# Tuning a minibinder against a DUF1902 protein

The target is a DUF1902 domain-containing protein from Methylococcaceae. Its binding site combines strands with a neighboring helical face, mixing acidic side chains and hydrophobic patches. A 78-residue minibinder meets it with two helices.

Target sequence: MATIFVIDVSVCEGVWTAECDELGLVTEAASYDELTKRAGAIAPELAELNHVDLDSDSIRLRFSHEQSFNRLAG

Starting binder: SEELKRLLKKLKSVQKARLKKVRKIVKSPKNSEILRYFLAREYGIARKKVIEAKSAEEALRIIKEHAEIAEEAIEALA

Structures and binding outcomes alike are computer predictions, not measurements. Each candidate mutates the best design so far and is compared with it.

## 1. Y37->F

Binder Y37, in helix 2, rests on target A41 and I42 and hydrogen-bonds to target E45. Does Y37->F damage the interface?

No, binding likely holds. Phenylalanine keeps the packing without the hydrogen bond, so the hydroxyl seems dispensable. The starting design stays.

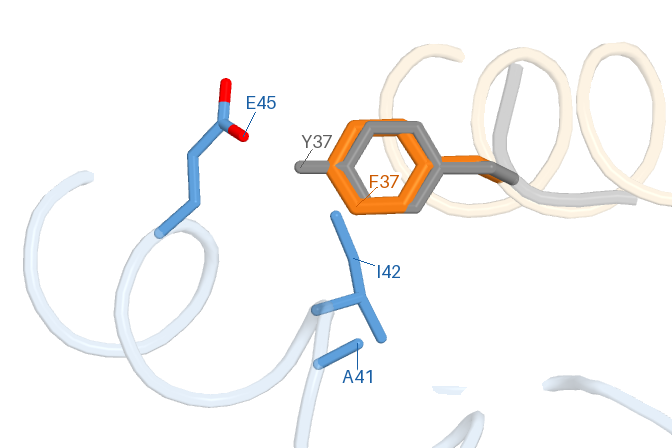
Y37->F beside target A41, I42 and E45, with the old side chain gray, the new one orange and target residues blue. In every panel, a dashed line is a polar contact in that particular model; the text counts only contacts that most of the models share.

## 2. Q15->M

Binder Q15, in helix 1, lies against target V26 and hydrogen-bonds to its backbone. Does Q15->M bring stronger binding?

No, predicted binding weakens. Methionine finds no lasting contact, probably because it lacks the amide that pairs with the strand's backbone.

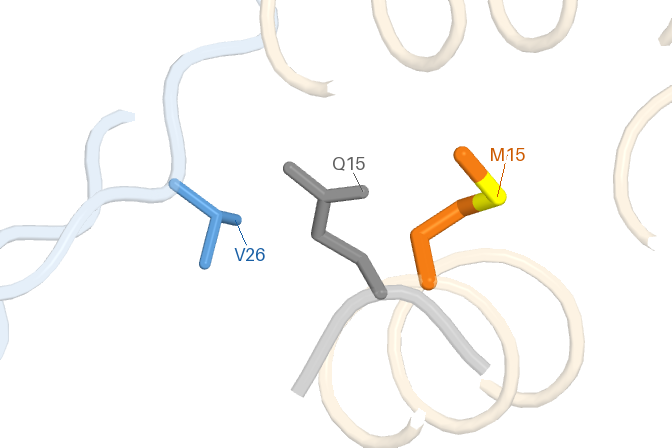
Q15->M beside target V26.

## 3. Y37->W

Back at binder Y37, over target A41, I42 and E45, is Y37->W predicted to strengthen or weaken binding?

To weaken it. Tryptophan touches I42 and E45 but loses A41 and the hydrogen bond, while binder R41 stops packing on E45. Since phenylalanine manages without that bond, bulk is the likelier problem.

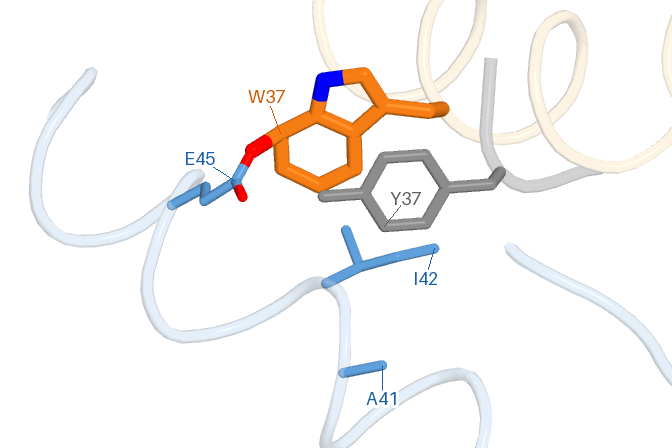
Y37->W beside target A41, I42 and E45.

## 4. K12->D

Binder K12, in helix 1, forms salt bridges with target E19 and D21 and touches V26. Would ordering K12->D give us a better binder?

No, a far worse one is predicted, with no reliable bound arrangement. A negative charge facing two acids plausibly turns attraction into repulsion.

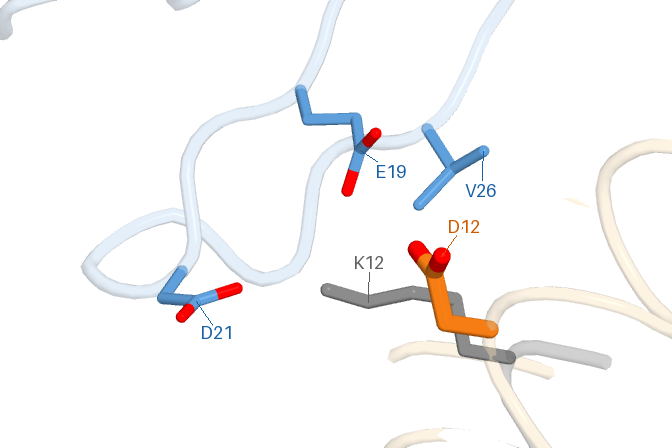
K12->D with target E19, D21 and V26.

## 5. K20->E

Binder K20, in helix 1, only grazes target E28. True or false: K20->E would outperform the best design so far.

False, a tie is predicted. Glutamate is just as peripheral, which may be why this charge reversal matters so little. Lysine stays.

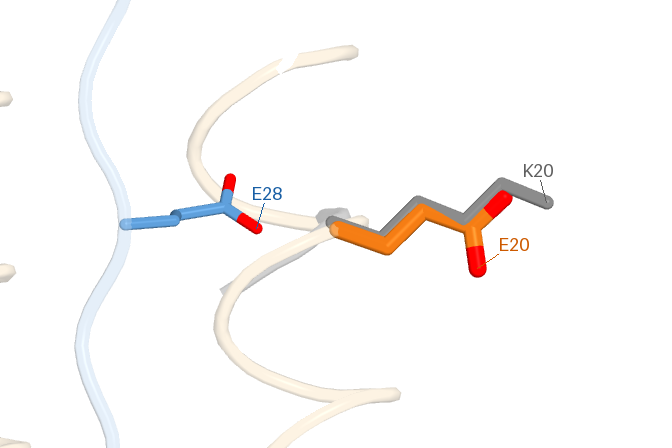
K20->E near target E28.

## 6. R23->H

Binder R23, in helix 1, leans on target V15 and makes a salt bridge with E28. Does R23->H harm the interface?

Yes, binding likely suffers. Histidine keeps V15 but loses the bridge, and binder K12 and K16 slip off target V26. It is probably too short and too weakly charged to replace arginine.

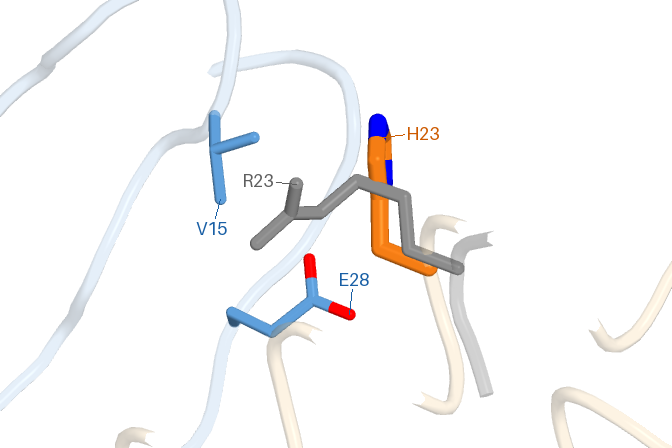
R23->H beside target V15 and E28.

## 7. K20->S

Binder K20 sits at the fringe of target E28. Does K20->S tighten binding?

No, predicted binding is about level. Serine also hardly reaches E28, suggesting that lysine's length contributes little. The mutation is not kept.

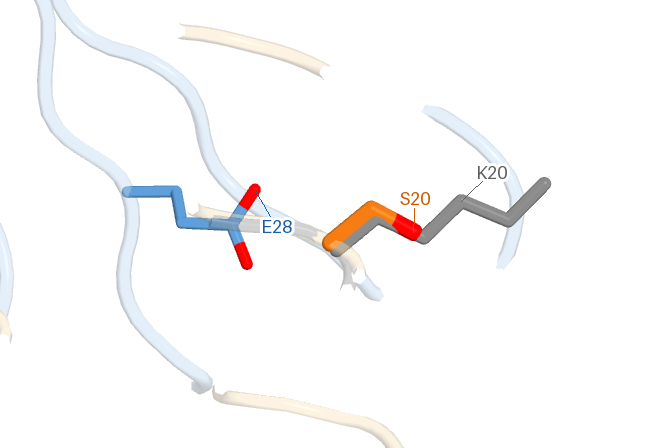
K20->S near target E28.

## 8. K20->A

Would K20->A, trimming that same glancing neighbor of target E28 to a methyl group, strengthen or weaken binding?

Neither; the prediction barely moves. Alanine suits helices but adds no real contact, and the starting design still stands.

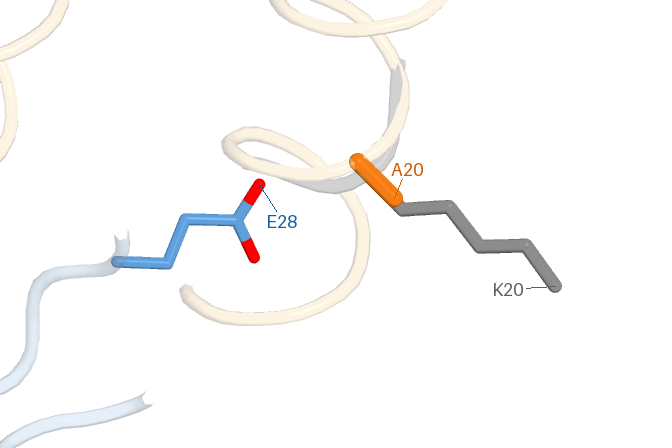
K20->A near target E28.

## 9. R47->Y

Binder R47, in helix 2, rests on target D21 and hydrogen-bonds to its backbone. Would R47->Y give us a better binder?

Yes, a better one is predicted, and the mutation carries forward. Tyrosine covers both D21 and G24. Glycine has no side chain, so it may leave a flat surface that suits a ring. The backbone bond is absent here, though later models show tyrosine making it too.

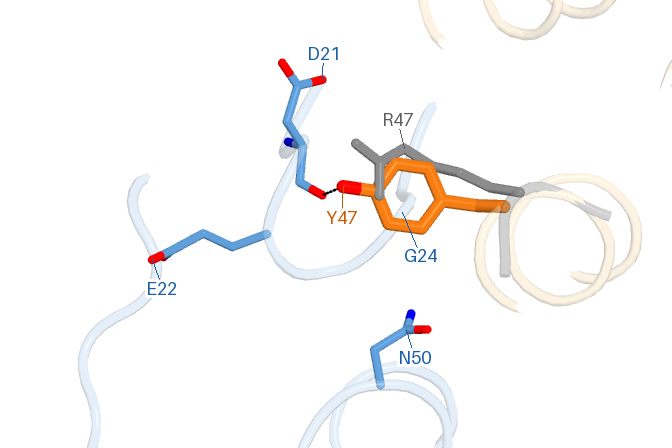
R47->Y among target D21, E22, G24 and N50.

## 10. R23->F

Binder R23 bridges to target E28 and touches V15. True or false: R23->F would beat the best design so far.

False, it is predicted to do far worse, and no dependable binding geometry emerges. Like histidine, phenylalanine puts a ring in place of a long, charged side chain, which again suggests the salt bridge matters.

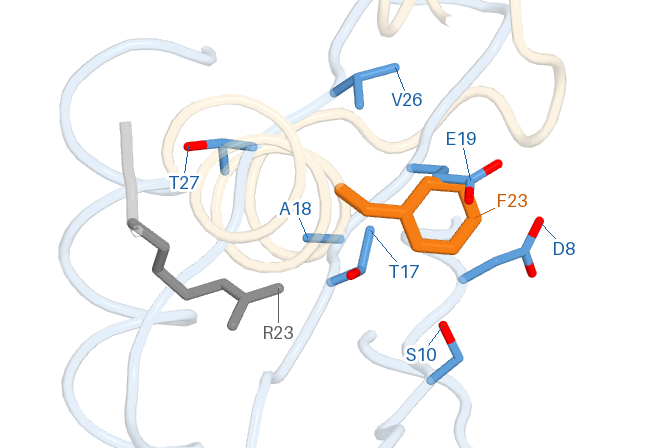
R23->F laid onto the earlier design's pose, with target E19, V26, T27 and nearby residues.

## 11. A40->D

Binder A40, in helix 2, sits against target I42. Does A40->D damage the interface?

No, it likely benefits binding, and it is kept. Aspartate hydrogen-bonds to target T27, although binder R41 loses its touch on I42. A short acceptor seems well placed to reach the threonine.

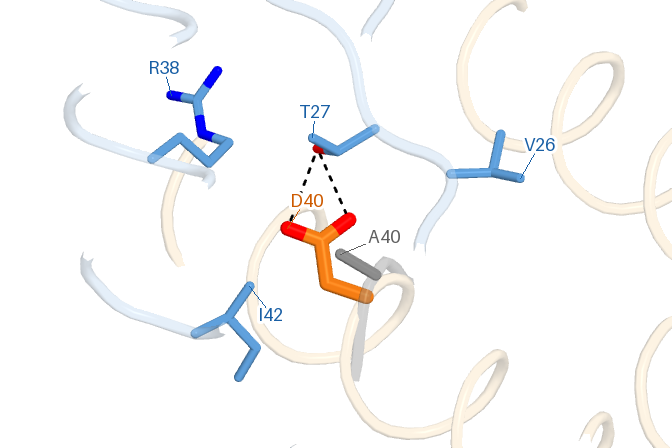
A40->D among target V26, T27, R38 and I42.

## 12. K20->Y and Y47->K

Binder K20 skims target E28, while Y47 covers target D21 and G24 and bonds to the D21 backbone. Do K20->Y and Y47->K together bring stronger binding?

No, predicted binding weakens sharply. Y20 stays peripheral. K47 keeps the backbone bond and G24 but no longer packs on D21, and binder Q15 loses its bond to target V26. Losing the ring at 47 is a plausible cause, but neither mutation is tested alone.

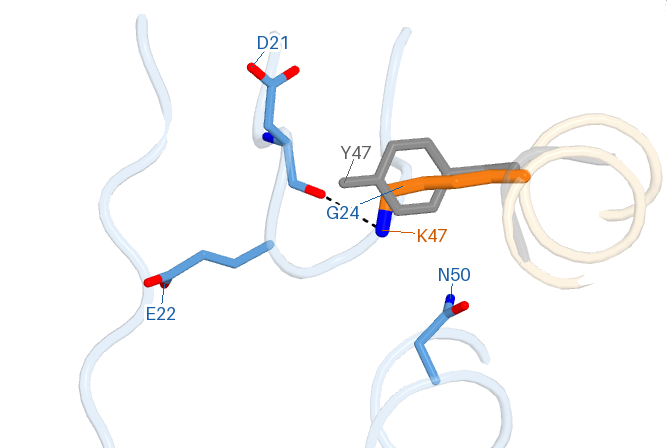
Y47->K among target D21, E22, G24 and N50.

## 13. Q15->N

Binder Q15 reaches the backbone of target V26. Is Q15->N expected to strengthen or weaken binding?

To weaken it greatly. Asparagine has the same amide on a shorter arm, and it scarcely meets V26. Together with methionine, this suggests the position needs both the polar group and the reach.

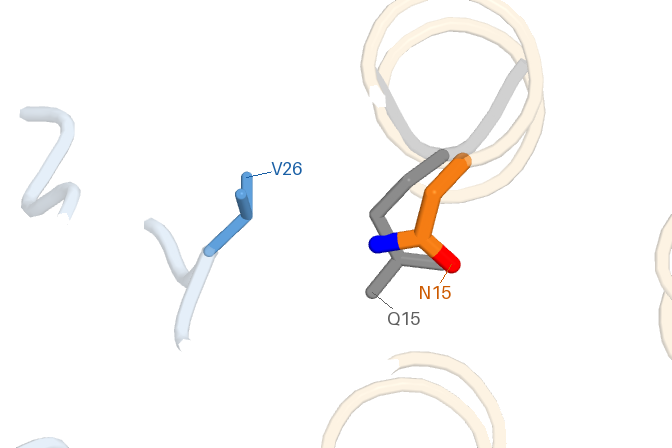
Q15->N beside target V26.

## 14. K12->W

Binder K12 pairs with target E19 and D21 and touches V26. Would ordering K12->W get us a better binder?

No, the prediction is far worse. Tryptophan lies on E19 and V26 without either salt bridge, and binder Q15 loses its backbone bond. As with aspartate, the missing positive charge is the likely trouble, perhaps compounded by bulk.

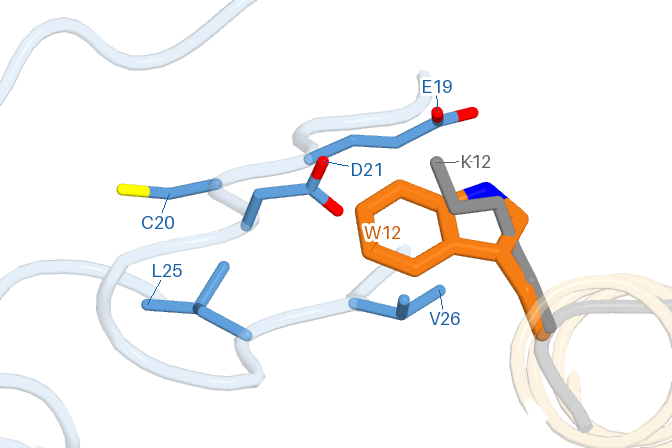
K12->W among target E19, C20, D21, L25 and V26.

## 15. K20->A and R36->Y

Binder K20 brushes target E28, and R36, in helix 2, lies against the like-charged target R38. True or false: K20->A with R36->Y would outperform the best design so far.

True, according to the prediction, and both carry forward. A20 remains marginal, while Y36 packs on R38 without the charge conflict. Because K20->A alone was neutral in an earlier background, the tyrosine probably supplies the gain.

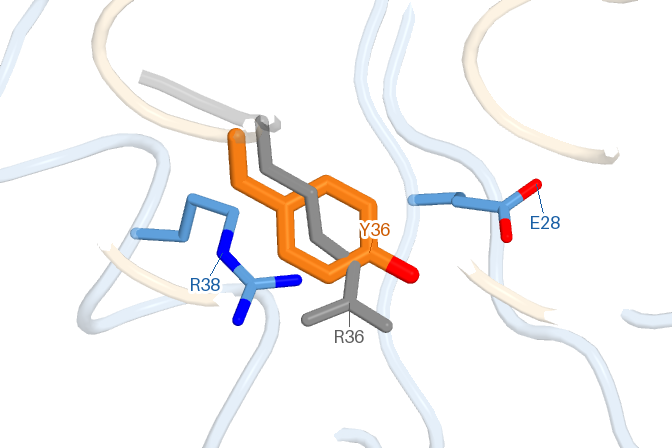
R36->Y beside target E28 and R38.

## 16. G44->N

Binder G44, in helix 2, only lightly contacts target G24, L46, L49 and N50. Does G44->N hurt the interface?

Yes, binding likely suffers badly. Asparagine bonds to target E45 and packs on L46, but binder Q15, E33 and Y37 lose contacts with target V26, R38 and I42, respectively. A side chain here may force the binder to shift.

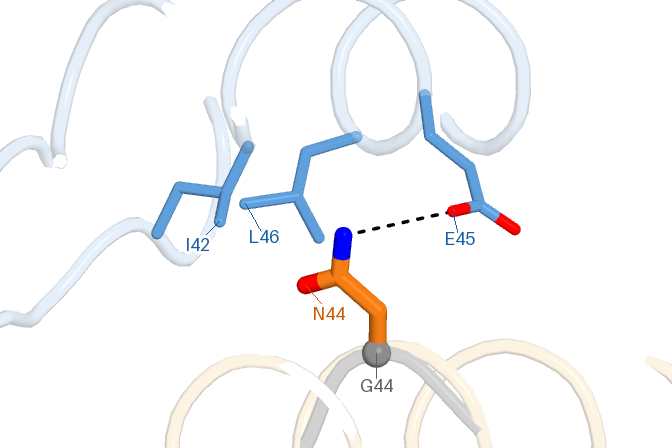
G44->N with target I42, E45 and L46, the old binder laid onto the new pose.

## 17. Y36->R and Y43->R

Binder Y36 rests on target R38, and Y43, also in helix 2, spreads over target G24, L25 and V26. Do Y36->R and Y43->R together strengthen binding?

No, predicted binding is much weaker. R36 restores the like-charge pairing. R43 bonds to the G24 backbone but gives up L25, and binder L19 leaves V26. Either mutation could contribute, and this candidate cannot separate them.

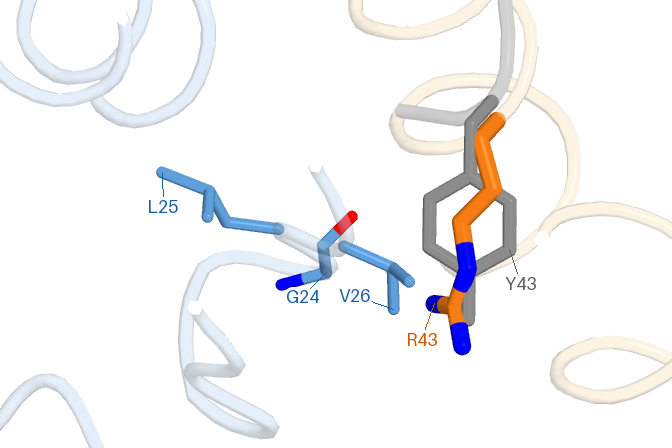
Y43->R beside target G24, L25 and V26.

## 18. L19->P

Binder L19, in helix 1, lies across target V26, T27 and E28. Is L19->P predicted to strengthen or weaken binding?

To weaken it severely. Proline retains only E28, and binder R23 stops packing on target V15. It offers less hydrophobic surface and probably distorts the helix.

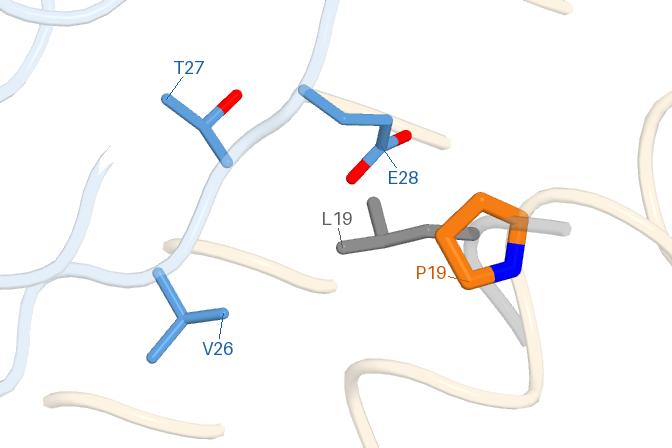
L19->P beside target V26, T27 and E28.

## What this target wants

The best design is candidate 15, carrying K20->A, R36->Y, A40->D and R47->Y. It is predicted to bind far better than the start, with a confidently modelled interface.

Final binder: SEELKRLLKKLKSVQKARLAKVRKIVKSPKNSEILYYFLDREYGIAYKKVIEAKSAEEALRIIKEHAEIAEEAIEALA

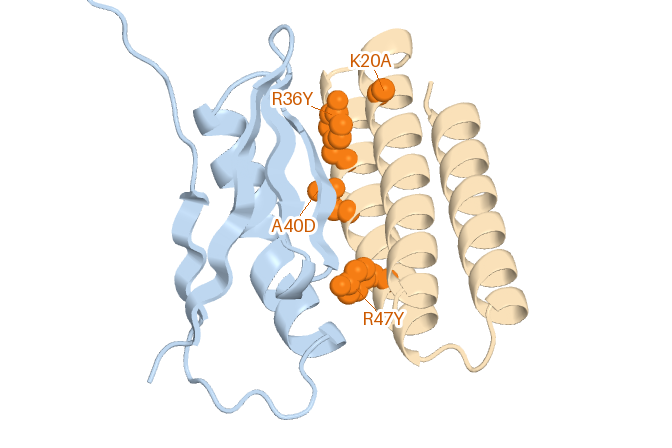
The final complex, with the target pale blue, the binder pale orange and side chains that differ from the start as orange spheres.

On binder helix 1, the predictions favor long, positive side chains at 12 and 23, facing target E19, D21 and E28. Glutamine at 15 reaches the V26 backbone, and leucine at 19 covers the same strand. Position 20 accepts lysine, glutamate, serine or alanine.

On helix 2, they favor tyrosine at 47 over target D21 and G24, aspartate at 40 for T27, and probably tyrosine at 36 against R38. Position 37 takes tyrosine or phenylalanine on I42, and 44 seems best left as glycine. Binder K16, E33, R41, Y43 and K48 also make contacts, but none is tested alone.

The predictions argue against removing the charge at 12 or 23, shortening or dropping the amide at 15, putting proline at 19, and adding bulk at 37 or 44. A new contact appears to be worth little if it displaces the ones already holding the binder in place.